# Side-chain swaps in a minibinder against the collagen alpha-3(IV) NC1 domain

The covered surface of the target, the NC1 domain of the human collagen alpha-3(IV) chain, offers exposed strand edges, patches of aromatic and aliphatic side chains, and a glycine-rich loop. A 90-residue minibinder meets it mainly with two strands and a helix. All structures here are predictions, and the binding outcomes are computed from their interfaces rather than measured.

Target sequence: GFVFTRHSQTTAIPSCPEGTVPLYSGFSFLFVQGNQRAHGQDLGTLGSCLQRFTTMPFLFCNVNDVCNFASRNDYSYWLSTPALMPMNMAPITGRALEPYISRCTVCEGPAIAIAVHSQTTDIPPCPHGWISLWKGFSFIMFTSAGSEGTGQALASPGSCLEEFRASPFLECHGRGTCNYYSNSYSFWLASLNPERMFRKPIPSTVKAGELEKIISRCQVCMKKR

Starting binder: DELEEEAREFLRSLSPRRRRALRRFLRDNFGAESDEEALDFLASEDEDNLDLAKQFVAALDKIPGRYRRMLIIKKNKDNPGDYDVYEAYL

Computed backbone of the complex, before any changes:
């Protein structure tokens, strides 16, 4: 069968869509950053769903067979829940971190799943003969300062996040702490206003509740048998 | 002035398409009206601005040509609950 990952963006383990079956669940992992390089996963792939959460889920090993946990200026990034955290105040450690980490399920279906993007504020229909798996917001990429980041192919289910958040990720350090405080950017496909789509862009400052009105919508679809 | 040299090297490494897109992005969102102002911007704020530019160029490869507009969103550091929004055209 064909495998994809669904992310709840909550503490709830998401169900697999109708017509698909769960393989396993985990925590929504995006990428790691170390030595000025980023190594990431597409959120639509099984690599984005790690069965255990840790602030640094891998070792760095060199050609001399010396391996270390990446504990210095290295980071891991995880899709977050809506839980409120005191941004820029104090880092959270230990098991207290789990309420902030999105859960995921790897699902298997009879056909490939794809994302369709409207470039409007309306949910696009699935192609004729395809069924809807979920609806969301057109996500491209999240990056942190000091890295190139990693992104989603727009055809991937990973480019269609069910919940919009301007800062959708939690930054974790190898020393066991996480926070939302980072000098980071999220990249989203824009909705197009026909009256303004060819005008020169003007940077703005916007309240969180107004951001959803300018983000493209999407739907993940799978061909019906 | 290692940051300025890194910014110059980065700019020289770009294809004409990528350089044009980045220059437009910097002009439209940060007011860099000349090559010199673009370099000054990239060589400022420690490595933050150069990193943004590198991230922007990397994002260009993720967007098929038929999608002409993306938003780049960062939390406003002075006002919690506010977000700075930058727009990019290809």
């Amino acid at each position: 069968g064909f495998v994809f990952t669904r992310h709840s963006q909550t503490t709830a383990i998401p169900s697999c869509p109708e017509g698909t079956v769960p393989l396993y669940s985990g925590f929504s992992f995006l990428f790691v950053q170390g030595n000025q390089r980023a190594h990431g996963q597409d959120l639509g792939t099984l690599g984005s769903c790690l069965q255990r959460f840790t602030t640094m889920p891998f070792l760095f090993c060199n050609v001399n067979d010396v391996c270390n946990f990446a504990s210095r200026n290295d980071y891991s990034y995880w899709l977050s829940t809506p839980a409120l955290m005191p941004m820029n105040m104090a880092p959270i450690t230990g098991r207290a971190l789990e309420p902030y980490i999105s859960r995921c399920t790897v699902c298997e279906g009879p056909a490939i799943a794809i994302a369709v993007h409207s470039q409007t504020t309306d949910i696009p229909p699935c192609p004729h003969g395809w069924i809807s798996l979920w609806k969301g917001f057109s996500f491209i990429m999240f990056t942190s300062a000091g890295s190139e980041g990693t992104g989603q192919a727009l055809a991937s289910p990973g480019s269609c996040l069910e919940e919009f958040r301007a800062s959708p990720f939690l930054e974790c350090h190898g020393r066991g702490t996480c926070n939302y405080y980072s000098n980071s950017y999220s990249f989203w496909l824009a909705s197009l206003n026909p009256e303004r789509m060819f005008r020169k862009p003007i940077p703005s400052t916007v309240k969180a509740g107004e951001l959803e009105k300018i983000i493209s919508r999407c739907q993940v679809c799978m061909k019906k048998r | 002035d290692e940051l300025e040299e890194e910014a110059r090297e980065f700019l020289r490494s770009l294809s004409p398409r990528r350089r044009r897109a980045l220059r437009r992005f910097l002009r439209d969102n940060f007011g860099a009206e000349s090559d010199e102002e673009a370099l000054d911007f990239l060589a400022s704020e420690d490595e933050d601005n150069l990193d943004l530019a590198k991230q922007f160029v990397a994002a260009l490869d993720k967007i098929p040509g038929r999608y002409r507009r993306m938003l780049i969103i960062k939390k406003n550091k002075d006002n919690p609950g506010d977000y700075d929004v930058y727009e990019a055209y290809l």

Binder strand 1 pairs with the target backbone at S186, W188 and A190, and strand 2 does so at S204 and V206. Binder helix 4 lies across target T143, Y185 and F187. Throughout, residues numbered up to 90 are the binder's, and higher numbers are the target's. Each mutant is built on and compared with the template, meaning the best design so far.

## K74T

Binder K74, in strand 1, hydrogen-bonds to target N183 and rests against Y185. Introducing K74T into the binder raises its predicted affinity for the target, and the mutant becomes the template.

Threonine stays against Y185 but hydrogen-bonds to the backbone of target S184 instead, while binder V85 gains contact with target I214. A short, beta-branched residue suits a strand and may hold this polar contact more steadily than a flexible lysine.

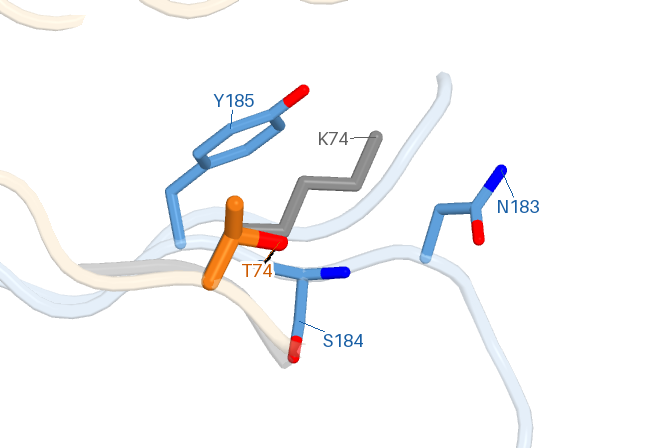
K74T beside target N183, S184 and Y185, with the old side chain gray, the new one orange and the target's residues blue. Throughout, dashed lines are the polar contacts of just the one model drawn; some don't hold up in repeat predictions, and the text doesn't count them.

## P64I

Binder P64 sits in the loop after helix 4 and touches target A153. With P64I installed, the design is expected to be an inferior binder, so the template keeps proline.

Isoleucine still touches A153, but the neighboring binder I63 loses target I140, and new contacts from binder K62 and K77 apparently do not compensate. Proline's restricted backbone may help position the loop.

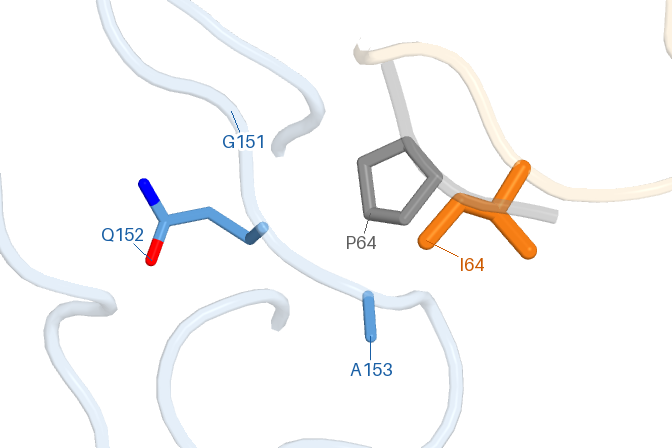
P64I with target G151, Q152 and A153.

## Q55A

Binder Q55, on helix 4, hydrogen-bonds to target T143 and the S144 backbone, and also leans on Y185. As a result of Q55A, modelled affinity is neither gained nor lost to any clear degree. The template is unchanged.

Alanine retains only the Y185 contact, while binder D51 and L52 pick up hydrogen bonds to target N183 and Y185, respectively. The glutamine's bonds seem either to contribute little or to be replaceable nearby.

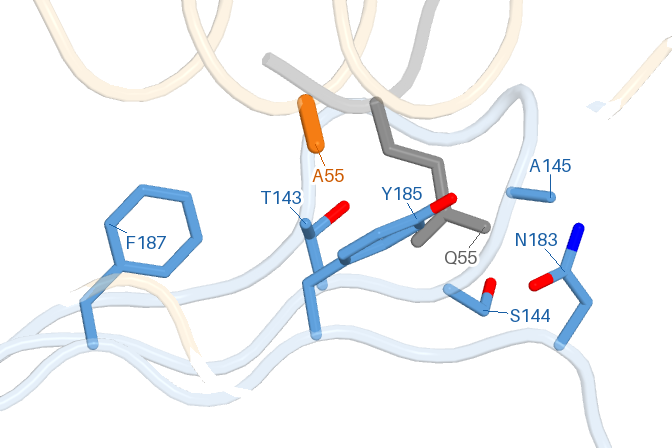
Q55A with target T143, S144, A145, N183, Y185 and F187.

## Y83V

Binder Y83, in strand 2, nestles against target A166, A208 and L211 and pairs with the V206 backbone. The predicted effect of Y83V on binding is unfavorable, and the swap is dropped.

Valine preserves the pairing and touches A166, V206 and L211, but no longer reaches A208. Binder I73 also loses target L211, and binder M70 loses target F187. The aromatic ring probably fills this hydrophobic site in a way the smaller valine cannot.

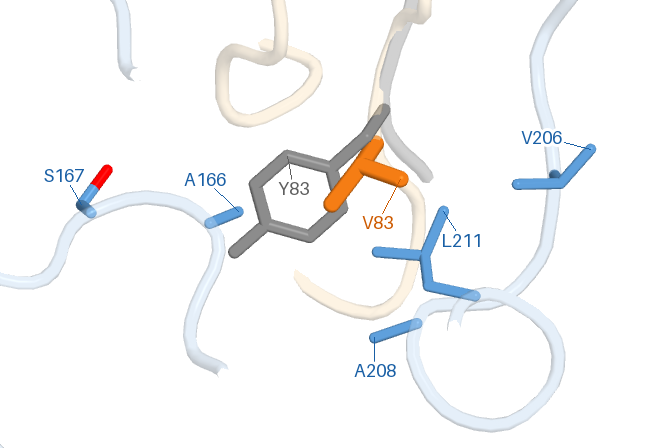
Y83V with target A166, S167, V206, A208 and L211.

## E33D + V85Y

Binder loop residue E33 only grazes target K200. Binder V85, in strand 2, pairs with target S204 and contacts V206 and I214. The computed bottom line on E33D + V85Y is that binding is essentially unaffected, so the template stands.

D33 has no stable partner. Y85 keeps the valine's contacts and spreads onto S204 and L211, but binder I63 and M70 lose target I140 and F187, respectively. There appears to be room for a ring, with local gains perhaps offset elsewhere.

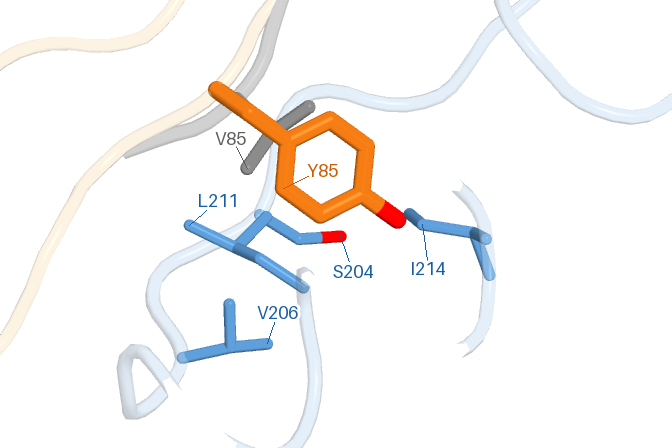
V85Y with target S204, V206, L211 and I214.

## M70R + L71Y + N76E + G81F

In binder strand 1, M70 lies against target I140 and F187, while L71 pairs with W188 and contacts A190 and I214. In the following loop, binder N76 brushes target T205, and G81 shares a backbone hydrogen bond with A208. Introducing these swaps greatly lowers predicted affinity, and none is kept.

The mutant cannot be placed reliably on the target, so its contacts offer no explanation. A charge on a hydrophobic patch, added bulk at 71 or the loss of a flexible loop glycine could each be disruptive, but no single swap can be blamed.

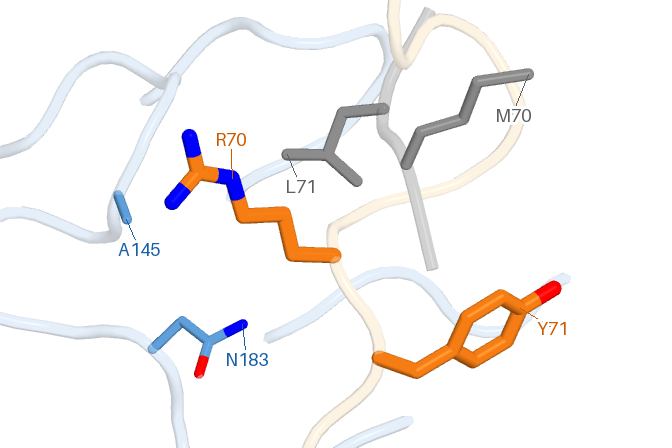
L71Y and M70R with target A145 and N183, the old binder overlaid on the new pose.

## D82T

Binder D82, in the loop before strand 2, touches target T205 and forms a salt bridge with K207. With D82T installed, the design is expected to be a roughly equivalent binder, and the template retains aspartate.

Threonine rests against K207 without the charge pairing. The salt bridge may be worth little, as is common where water competes for both partners.

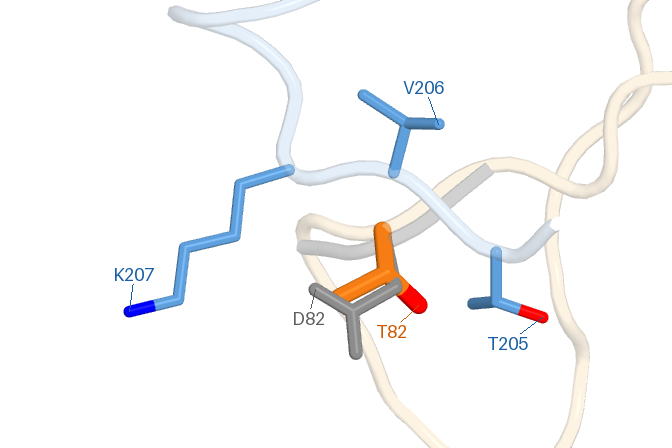
D82T with target T205, V206 and K207.

## R66E + K75R

Binder loop residue R66 makes no lasting contact with the target, and K75, in strand 1, just skims target S167 and Y180. As a result of R66E + K75R, computed affinity shows no real gain or loss. Neither swap is carried forward.

E66 likewise finds no partner, while R75 settles against target Y181. Both positions seem peripheral, which would explain why even a charge reversal is tolerated.

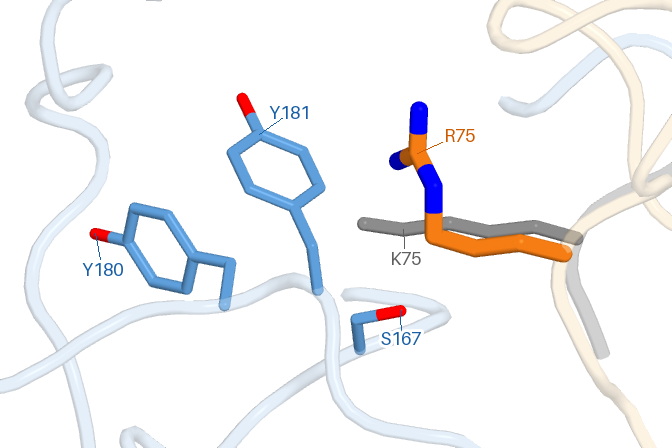
K75R with target S167, Y180 and Y181.

## Q55A + A58Q + K62A + I73V

On binder helix 4, Q55 hydrogen-bonds to target T143 and S144, A58 scarcely reaches M141 and E148, and K62 lies against M141. Binder I73, in strand 1, pairs with target S186 and contacts F164, A166, W188 and L211. The predicted effect of the combination on binding is about null, leaving the template as it is.

A55 touches Y185 and F187, while Q58 reaches M141 and E148 and hydrogen-bonds to the G149 backbone. A62 largely withdraws from the target, and V73 loses F164 and W188. Gains at 58 may balance the trimming elsewhere, although the effects cannot be separated.

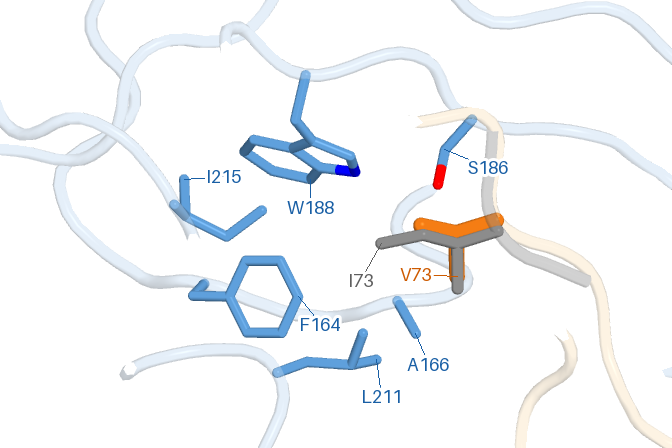
I73V with target F164, A166, S186, W188, L211 and I215.

## K62Y

Binder K62, at the end of helix 4, contacts target M141. The bottom line on K62Y is slightly improved predicted binding, and this mutant becomes the template.

Tyrosine keeps M141 and extends to target G151 and Q152. Glycine leaves the target backbone accessible, and a flat ring plausibly covers it better than a lysine chain does.

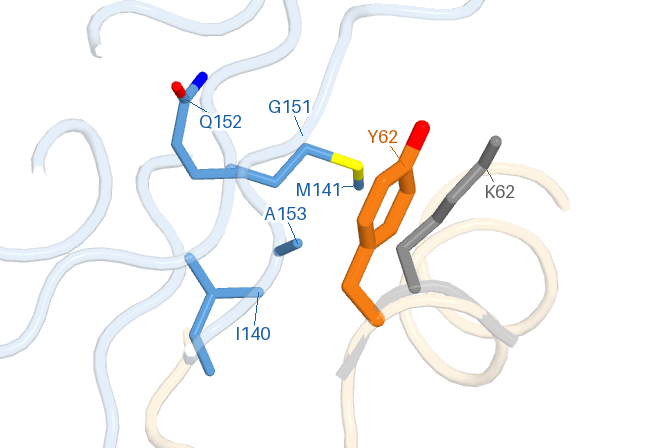
K62Y with target I140, M141, G151, Q152 and A153, the old binder overlaid on the new pose.

## K75R + Y83F

Binder K75 lightly touches target S167 and S182, while Y83 occupies the site formed by target A166, A208 and L211. Introducing K75R + Y83F keeps modelled affinity about where it is, and the template does not change.

R75 hydrogen-bonds to S167 and meets Y181, without evident net benefit. F83 reproduces the tyrosine's contacts, including the pairing with target V206. Taken with Y83V, this suggests that the ring matters and the hydroxyl is dispensable.

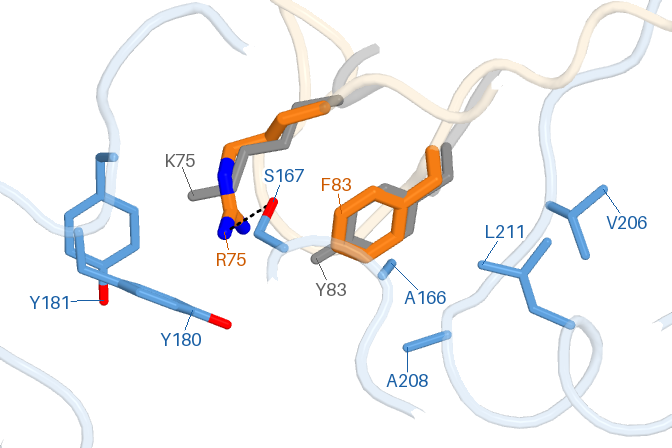
Y83F and K75R with target A166, S167, Y180, Y181, V206, A208 and L211.

## D82Q

Binder D82 still sits against target T205 and pairs its charge with K207. With D82Q installed, the design is predicted to bind about equally well, so the swap is not adopted.

Glutamine lies along both T205 and K207. As with threonine, a neutral side chain seems an adequate substitute for the salt bridge.

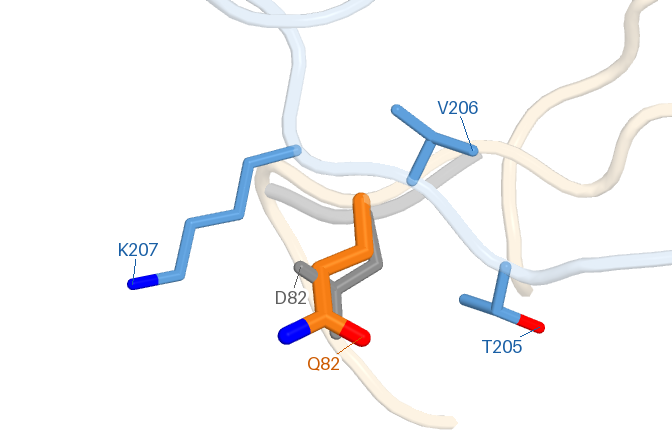
D82Q with target T205, V206 and K207.

## Q55N + D82L

In this template, binder Q55 hydrogen-bonds to target T143 and the backbones of S144 and S147, and touches F187. Binder D82 meets target T205 and K207 as before. As a result of Q55N + D82L, predicted affinity is gained, and both swaps enter the template.

N55 keeps contact with T143 and the bond to S147, L82 lies against T205 and K207, and binder N76 now rests on T205. Leucine may cover the nonpolar parts of these target side chains, and the shorter amide may be easier to hold still. With several polar interactions lost, however, the contacts do not clearly explain the gain, and neither swap is tested alone.

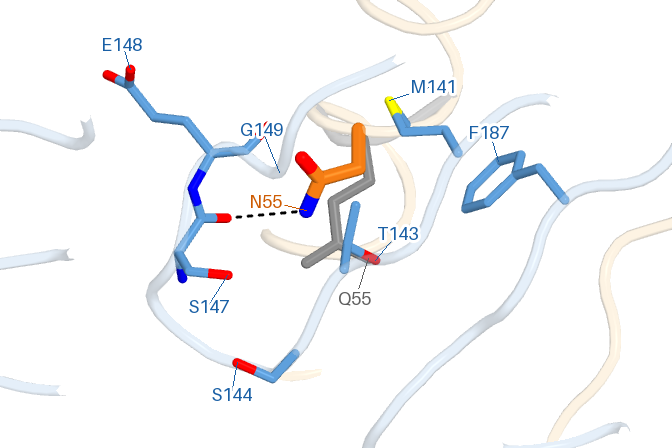
Q55N with target M141, T143, S144, S147, E148, G149 and F187.

## A58K + T74K + Y83F + Y89E

Binder A58 has no consistent partner, and T74 hydrogen-bonds to the target S184 backbone while touching Y185. In binder strand 2, Y83 contacts target A166, A208 and L211, and Y89 rests on F198. The predicted effect of these swaps on binding is strongly favorable, and the mutant becomes the template.

K58 lies along target M141, forms a salt bridge with E148 and hydrogen-bonds to the G149 backbone. Binder N55 also gains M141 and G149. K74 keeps Y185 but loses the S184 bond, F83 preserves the ring's contacts, and E89 touches target P201.

Closer engagement of the target's glycine-rich loop is a plausible cause, though A58K is not isolated. T74K reverses an earlier favorable swap, so threonine's advantage either depends on context or is outweighed here.

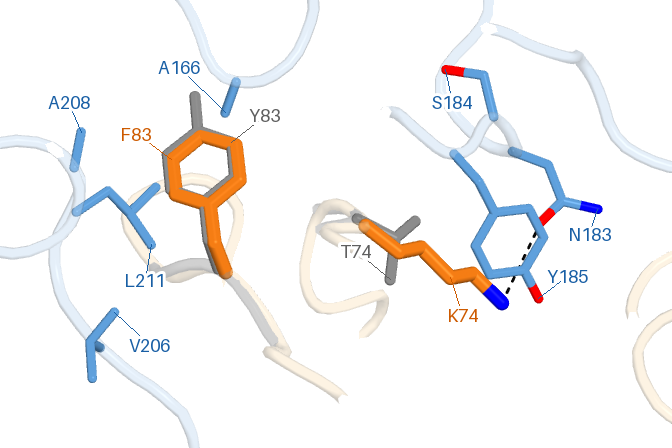
Y83F and T74K with target A166, N183, S184, Y185, V206, A208 and L211.

## Q55N + A58K + K62Y + D82L + Y83F + Y89E

The best design overall carries these swaps, with position 74 back at its original lysine. It is predicted to bind far better than the starting binder, and its interface is modelled with confidence.

Final binder: DELEEEAREFLRSLSPRRRRALRRFLRDNFGAESDEEALDFLASEDEDNLDLAKNFVKALDYIPGRYRRMLIIKKNKDNPGLFDVYEAEL

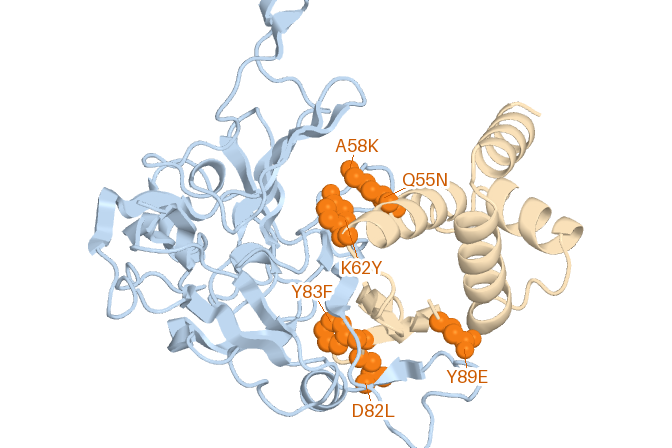
The whole final complex, with the target pale blue, the binder pale orange and side chains that differ from the start as orange spheres.

## What the target wants from a binder

The predictions favor two binder strands that pair with the target backbone through positions 69, 71, 73, 83 and 85. Hydrophobic side chains at binder 70 to 73 cover target I140, F164, Y185, F187, W188 and I214. Binder 83 does best with an aromatic ring, tyrosine or phenylalanine, against target A166, A208 and L211.

On binder helix 4, tyrosine at 62 gives a slight predicted gain beside target G151 and Q152. Asparagine at 55 and lysine at 58, facing target S147 to G149, belong to favored combinations, as do leucine at loop position 82 and glutamate at strand position 89. Binder 82 needs no negative charge, and both threonine and lysine at 74 maintain contact with target Y185.

The predictions argue against shrinking the ring at binder 83 to valine, replacing the loop proline at 64 with isoleucine, or loading strand 1 and the following loop with charge and bulk at the same time.